Student: The target is a DUF3642 domain-containing protein from Companilactobacillus, with this sequence: MKIAVQLDSDRNILFVNDTSEDGAKSQVKLFSDKGWTLVESDPAFSIDQKYLWTVRESDGKLVHIATNLTPDEESQKSNTELTNLVIDQETDIEQIKQSITELTNNQLKNNTSEISDKQEETK

The starting binder is a nanobody, numbered sequentially along its chain: QVQLQESGGGLVQPGGSLRLSCAASGSGYIIYQAGWYRQDPGKGRELVALINDRGITLYAGSVKGRFTISRDNAKNTVYLEMSSLKPEDTAVYYCNAHLSNPRGSSPSFWGQGTQVTVSS

Co-folded model of the target and the binder:
């Protein structure tokens, strides 16, 4: 799963060696001062779309330039956003249920007072 | 089906020249990246030269100045011009190419190899 990529000074990918893991390791060993680095490949990576990708400086992972994230990380971020929205909705629903209970209890108290008041008036 | 056909290998004396060719068969694909690799028995394939779709090249230090990689996009063919050949250049030479297509897939292919022997 390891491949080698050559980065230019702007960190654009110029070449890829995906011939074998041993080939990629040899590439980096022999050309280490020419911008070659070993990376874990990504199933979504394709050399004809290499202009969309770079190697992240913090951990050396192959990432999309636009997000600085791997595709899996992009999906996880989207899933987390959806999960947080569901949690917020569940919280809102519980607050609505509590408010309905309070309104129902208040209506029962008010109805008891109104019945008592009406009985006094008609008496 | 895409196939890579290598040719141009053979026996040559030290100091001689050879031209290797790697032709991609199949319509609708463009060579996005191609290279020549060589292999000694019992070892892995080592890079000799690369060329990409913009014509940018890379050479192993042992061949720089003696070998030239080039491409002819109209023929979907990559060449390795080998000059000042040394006995150390003796190996099976393989072409590897990534072929671009409009759907964004760039599968790579290997040729079957061509023998280069540099000997008196």
């Amino acid at each position: 799963m390891k491949i080698a990529v050559q980065l230019d000074s702007d960190r654009n990918i110029l070449f890829v060696n995906d011939t074998s893991e041993d080939g990629a390791k040899s590439q980096v060993k022999l050309f280490s001062d020419k911008g070659w680095t070993l990376v874990e490949s990504d199933p979504a990576f394709s050399i004809d779309q290499k202009y969309l990708w770079t190697v992240r400086e913090s951990d050396g992972k192959l990432v999309h330039i636009a997000t600085n994230l791997t595709p899996d990380e992009e999906s996880q971020k989207s899933n987390t956003e959806l999960t947080n929205l569901v949690i917020d909705q569940e919280t809102d629903i519980e607050q609505i249920k509590q408010s309905i209970t309070e309104l129902t209890n208040n209506q029962l108290k008010n109805n008891t007072s109104e019945i008592s008041d009406k009985q006094e008036e008609t008496k | 089906q895409v196939q890579l056909q290598e040719s141009g290998g053979g026996l040559v004396q030290p100091g001689g020249s050879l031209r290797l060719s790697c032709a991609a068969s199949g319509s609708g694909y463009i060579i996005y990246q191609a290279g020549w690799y060589r292999q000694d028995p019992g070892k892995g394939r080592e890079l000799v030269a690369l060329i990409n779709d913009r014509g940018i090249t890379l050479y192993a230090g042992s061949v720089k100045g003696r070998f030239t990689i080039s491409r002819d996009n109209a023929k979907n063919t990559v060449y390795l011009e080998m000059s000042s050949l040394k006995p150390e250049d003796t190996a099976v030479y393989y072409c590897n190419a990534h072929l671009s297509n409009p759907r964004g897939s760039s599968p790579s292919f290997w040729g079957q190899g061509t023998q280069v022997t540099v000997s008196s």

Tutor: None of these binders has been made or tested, so every structure and binding effect is a prediction.

Student: Does Q33→M, in CDR1, reduce the binder's affinity for the target?

Tutor: Yes, predicted affinity falls sharply. The binder's Q33 rests against the target's F15 and I47 and hydrogen bonds to the backbone of V16. With methionine, the complex cannot be placed reliably. Methionine is similar in length but has no amide, so the hydrogen bond probably matters. The starting design remains our reference, the best so far.

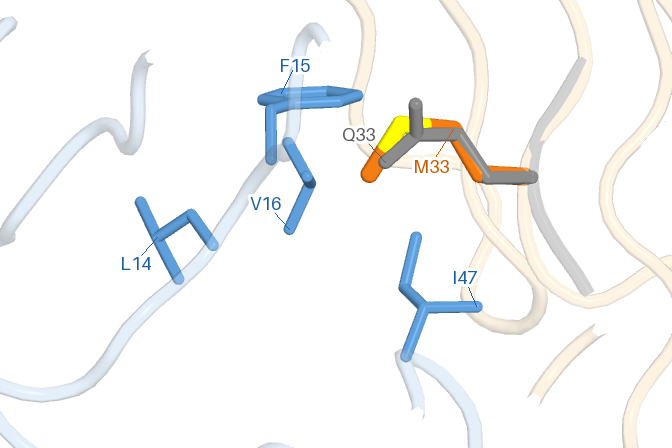
Q33→M overlaid on the reference pose near target L14, F15, V16 and I47, with the old side chain gray, the new one orange and target residues blue. Throughout, dashed lines are the polar contacts of just the one model drawn; only those that persist from model to model count as bonds in the text.

Student: Is S105→N, in CDR3, bad news for binding?

Tutor: No, the predicted effect is neutral. Serine only grazes the target's S46, and asparagine does the same. Trading one small polar side chain for another seems to matter little here, and the reference stands.

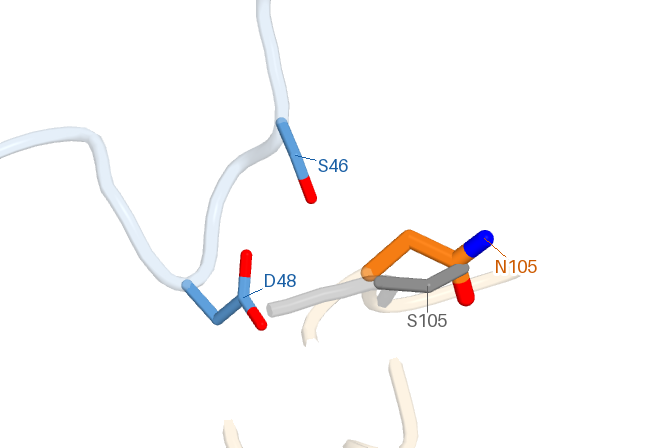
S105→N with target S46 and D48.

Student: Would T57→I, in CDR2, disrupt binding to the target?

Tutor: No, modelled binding looks undisturbed. Both residues merely brush the target's F15. Extra hydrophobic surface is unlikely to help unless it gets buried, so threonine stays.

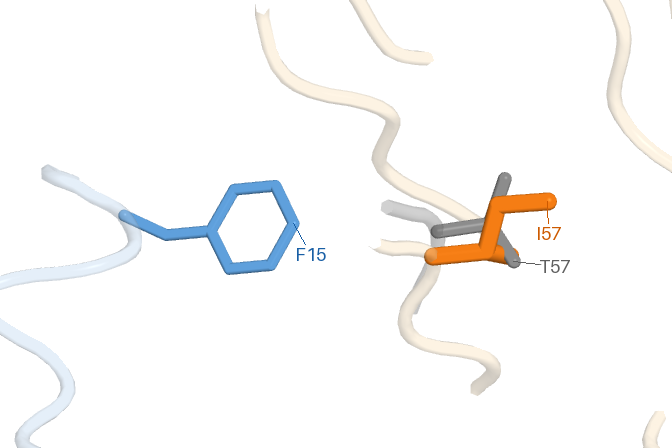
T57→I beside target F15.

Student: Could G104→N, in CDR3, cost the binder some of its grip?

Tutor: No, the predicted grip stays about as before. Glycine lies at the fringe of the target's S46 and D48, and asparagine makes no lasting contact. There was apparently little to lose, and the substitution is not kept.

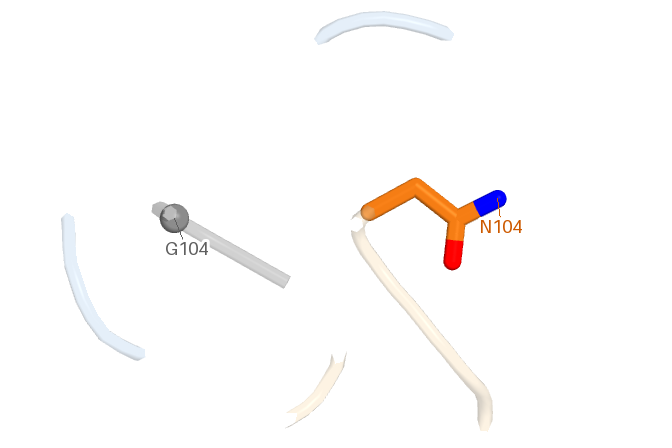
G104→N, with the earlier binder overlaid on the new pose and no target residue near enough to show.

Student: Does H98→W, also in CDR3, reduce affinity?

Tutor: Yes, computed affinity decreases. H98 hydrogen bonds to the target's D18 and leans on I47, while the tryptophan variant has no dependable pose. The larger ring may not fit between those residues while also offering a hydrogen bond to the aspartate. We keep histidine.

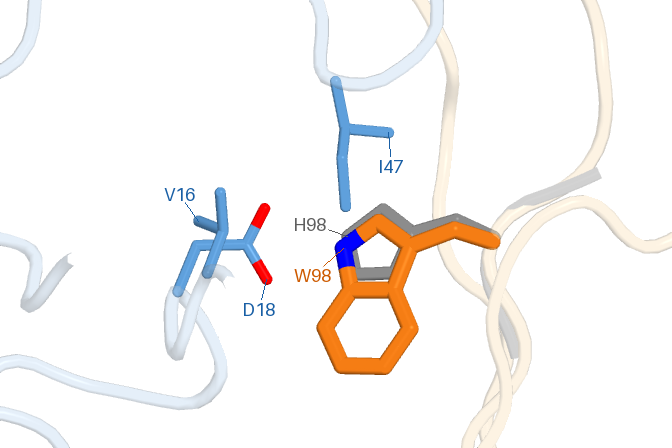
H98→W overlaid on the reference pose, with target V16, D18 and I47.

Student: Is S106→D, further along that loop, bad news for binding?

Tutor: No, it comes out about even in the prediction. The binder's S106 hydrogen bonds to the target's S46 through its backbone, and both hydrogen bonds to and rests against D48. Aspartate holds none of these contacts, perhaps because D48 repels it. Since the outcome hardly moves, those contacts look dispensable. The reference is unchanged.

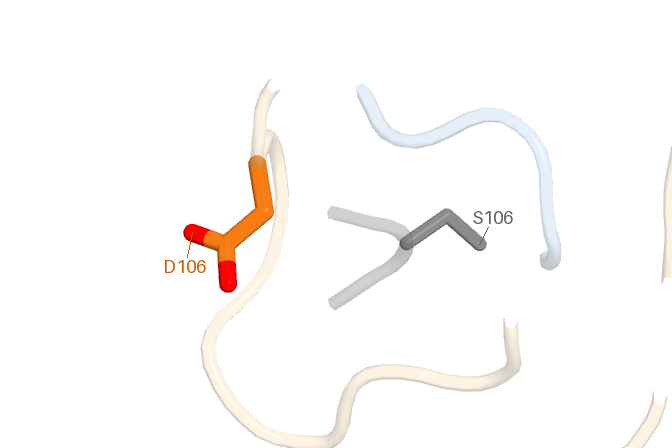
S106→D, with the earlier binder overlaid on the new pose and no target residue within drawing range.

Student: Would D53→E, in CDR2, disrupt binding?

Tutor: No, it is predicted to enhance binding. Aspartate only just reaches K50, on a target helix, whereas glutamate forms a salt bridge with it. The charge is the same, so the likely benefit is the extra methylene that brings the carboxylate within range. This variant becomes the reference.

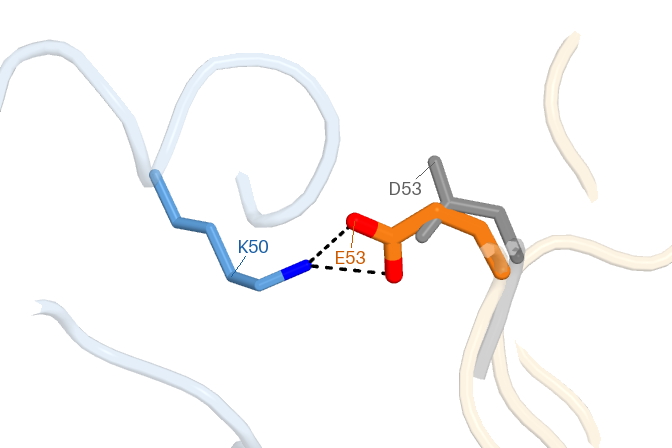
D53→E with target K50.

Student: Could its neighbor's substitution, N52→V, cost the binder some grip?

Tutor: Yes, the modelled grip loosens greatly. N52 hydrogen bonds to the backbone of L14, on a target strand, and lies against F15. With valine, no trustworthy arrangement emerges. Valine could offer F15 a nonpolar surface, but its side chain cannot satisfy a backbone polar group, which may be the real job here. Asparagine stays.

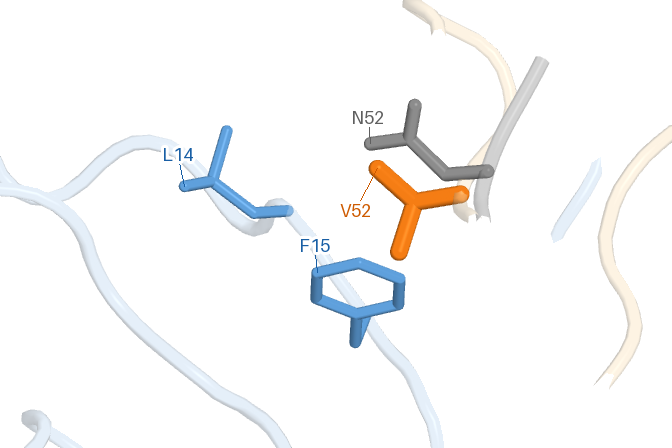
N52→V overlaid on the reference pose, with target L14 and F15.

Student: Does L50→I, in CDR2, reduce affinity?

Tutor: No, predicted affinity increases substantially. Leucine touches the target's F15 and W36, and isoleucine keeps only F15, but the surroundings change too. The binder's L58 leaves W36 and picks up Q6, while framework residues E46 and L47 gain contact with the target's helical L30 and Q27, respectively. Branching closer to the backbone may let this whole face settle more snugly. This is the new reference.

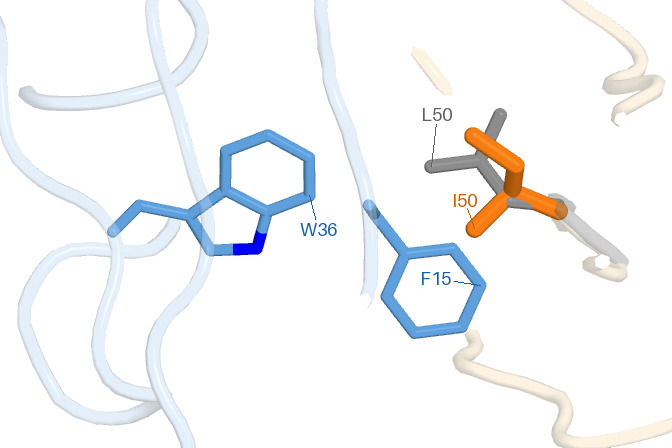
L50→I with target F15 and W36.

Student: Is combining Q33→N with S105→N bad news for binding?

Tutor: Yes, predicted binding suffers badly. The reference has Q33 against the target's F15, I47 and V16 backbone, and S105 skimming S46, but this variant has no reliable pose. S105→N alone was neutral in the starting design, which points suspicion at Q33→N. Asparagine keeps the amide but is shorter, so together with the methionine result, this suggests the position needs both the amide and its reach. Neither substitution is kept.

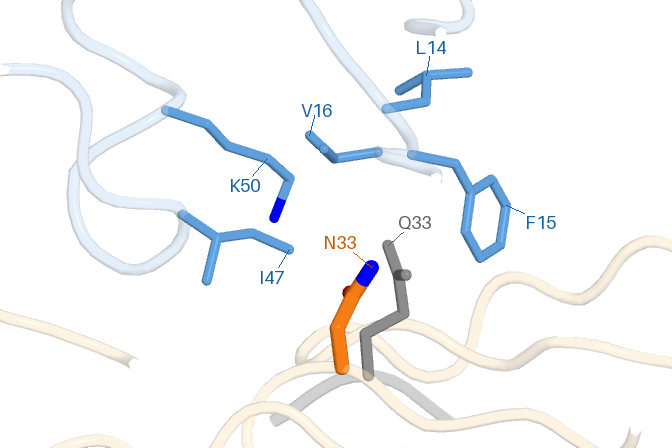
Q33→N with target L14, F15, V16, I47 and K50.

Student: Would I50→V disrupt binding?

Tutor: Yes, modelled binding is severely disrupted. Valine still touches the target's F15, but the binder's L58 loses Q6 and returns to W36, as it was with leucine at position 50. The contacts don't fully explain so large a drop. Valine branches like isoleucine but is a carbon smaller, so size and shape probably both count. Isoleucine stays.

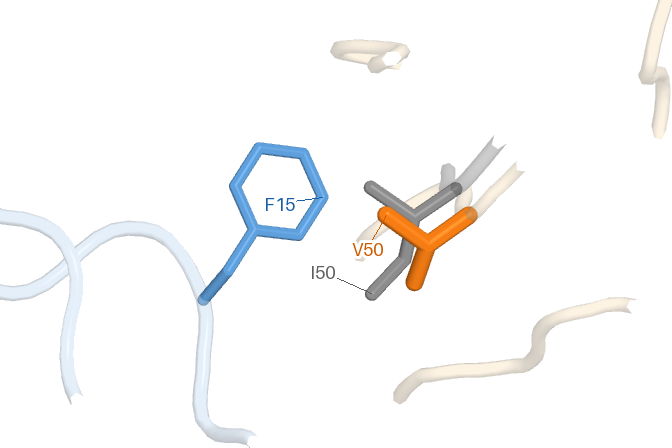
I50→V beside target F15.

Student: Could L58→F in CDR2, together with N96→H in CDR3, cost some grip?

Tutor: No, the computed grip is much the same. Leucine contacts the target's Q6, F15, F31 and K34, and phenylalanine trades Q6 for W36. Histidine rests on T19, which asparagine hardly reached. The binder's Y37 also gains T19, while its L47 loses F31. Gains and losses may cancel, though the two substitutions can't be judged separately. The reference holds.

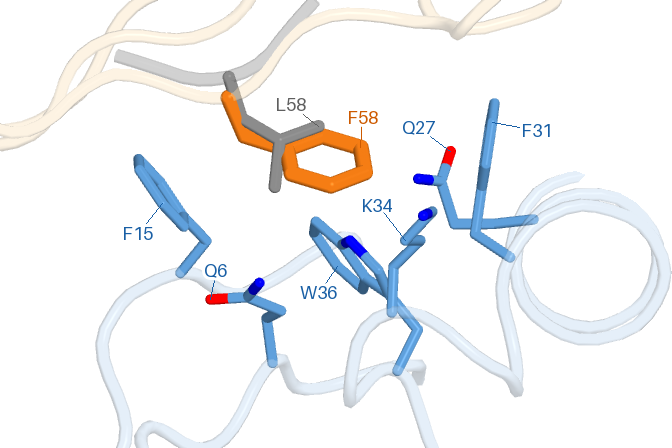
L58→F among target Q6, F15, Q27, F31, K34 and W36.

Student: Does E53→L reduce affinity?

Tutor: Yes, expected affinity drops steeply. Glutamate pairs with the target's K50, and leucine leaves the complex without a convincing pose. Aspartate was tolerated with no salt bridge, so the loss of that bond may not be the whole story. An acidic side chain probably suits the lysine's surroundings far better than a greasy one. We keep glutamate.

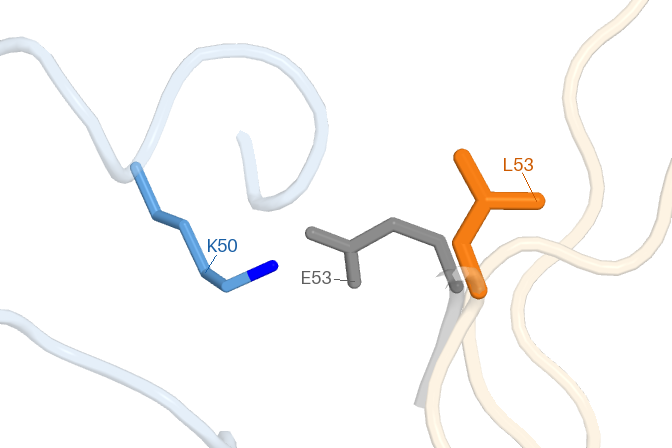
E53→L overlaid on the reference pose, with target K50.

Student: Is R54→L, next door, bad news for binding?

Tutor: No, the prediction is neutral. Arginine makes only glancing contact with the target's L14, and leucine has no persistent partner. This position seems to lie outside the working interface, and the reference stays.

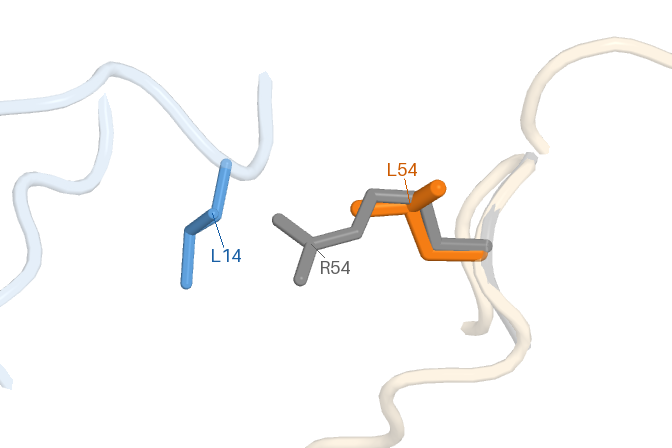
R54→L near target L14.

Student: Would Y32→R in CDR1, together with N52→I, disrupt binding?

Tutor: Yes, predicted binding is heavily disrupted. In the reference, Y32 lies against the target's I47 and D48 and hydrogen bonds to K50, while N52 engages F15 and the L14 backbone. The variant has no credible pose. Isoleucine, like valine, cannot make the side-chain hydrogen bond at position 52, which could be enough to explain this. Arginine might also repel K50, but its effect isn't isolated. Both are set aside.

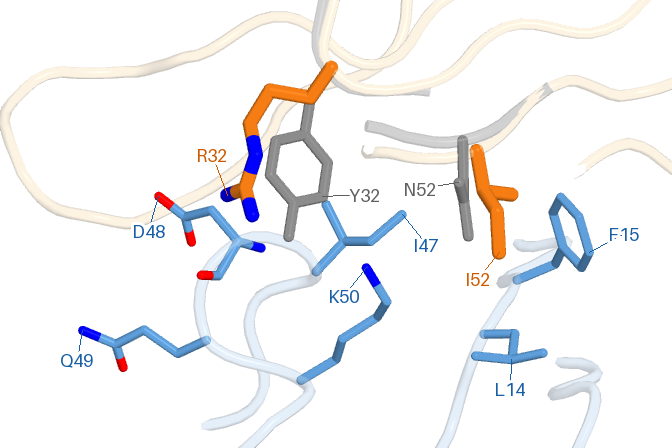
Y32→R and N52→I overlaid on the reference pose, with target L14, F15, I47, D48, Q49 and K50.

Student: Could N96→Y with S106→G, both in CDR3, cost some grip?

Tutor: No, the predicted grip tightens. Where asparagine scarcely met the target's T19, tyrosine lies against it and hydrogen bonds to D18. The binder's Y37 gains T19 as well. Glycine gives up serine's contacts with the target's D48, but the binder's S105 takes over, resting against D48 and bonding to it through its own backbone. Tyrosine's reach and glycine's flexibility could each help, and neither can be credited alone. Both enter the reference.

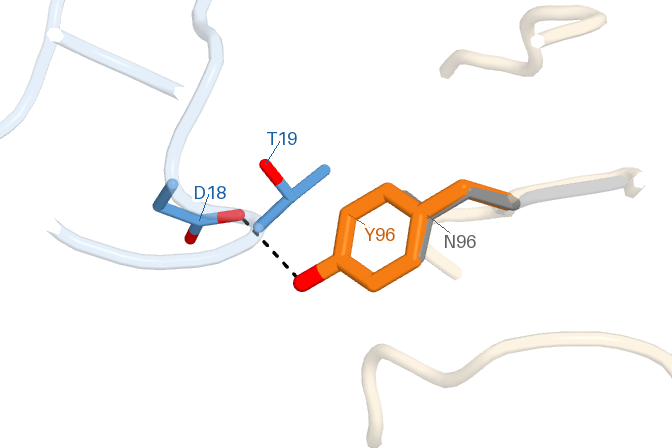
N96→Y with target D18 and T19.

Student: Does E53→A with L58→Y reduce affinity?

Tutor: Yes, modelled affinity falls a long way. The reference has E53 paired with the target's K50 and L58 against Q6, F15 and F31, whereas this variant cannot be positioned with any certainty. Alanine removes the negative charge, as leucine did, and tyrosine brings a bulky ring and a hydroxyl to a largely hydrophobic patch. Either or both could be responsible, and neither is kept.

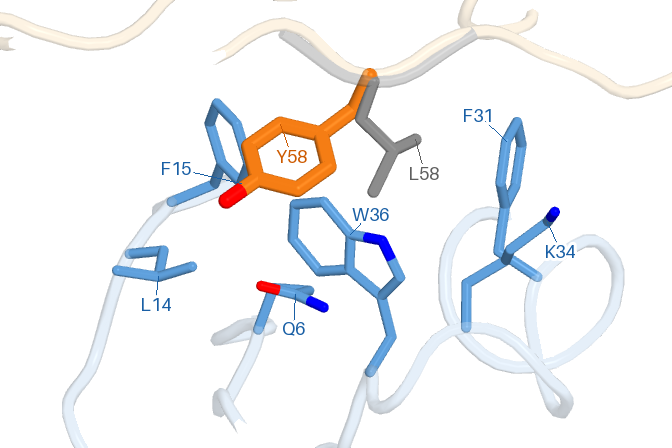
L58→Y overlaid on the reference pose, with target Q6, L14, F15, F31, K34 and W36.

Student: Which design comes out best overall?

Tutor: The one carrying L50→I, D53→E, N96→Y and S106→G. It is predicted to bind far better than the starting design, with a confidently modelled interface. Its sequence is: QVQLQESGGGLVQPGGSLRLSCAASGSGYIIYQAGWYRQDPGKGRELVAIINERGITLYAGSVKGRFTISRDNAKNTVYLEMSSLKPEDTAVYYCYAHLSNPRGSGPSFWGQGTQVTVSS

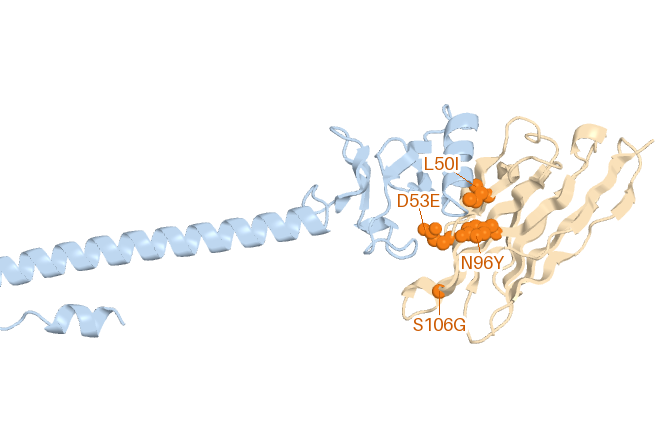
The whole final complex, with the target pale blue, the binder pale orange and side chains that differ from the start as orange spheres.

Student: So what does this target want from a binder?

Tutor: The predictions favor hydrophobic cover around the target's F15, supplied by the binder's I50, I56 and L58, with L47 and L58 extending onto F31. Fit matters at position 50, where isoleucine does much better than leucine or valine. Beside that patch, they favor amides of the right length, Q33 and N52, to hydrogen bond to the target's backbone at V16 and L14.

Around this center, they favor glutamate at binder position 53 to reach the target's K50, and H98 as a hydrogen-bond partner for D18. Y96, introduced together with G106, also engages D18 and T19, while Y32 and S105 cover D48. Binder positions 54, 57 and 104 to 106 tolerate the single substitutions tried, without gain.

What the predictions argue against is replacing either amide with a nonpolar side chain, shortening the side chain at 33 or 50, putting tryptophan at 98, or removing the negative charge at 53.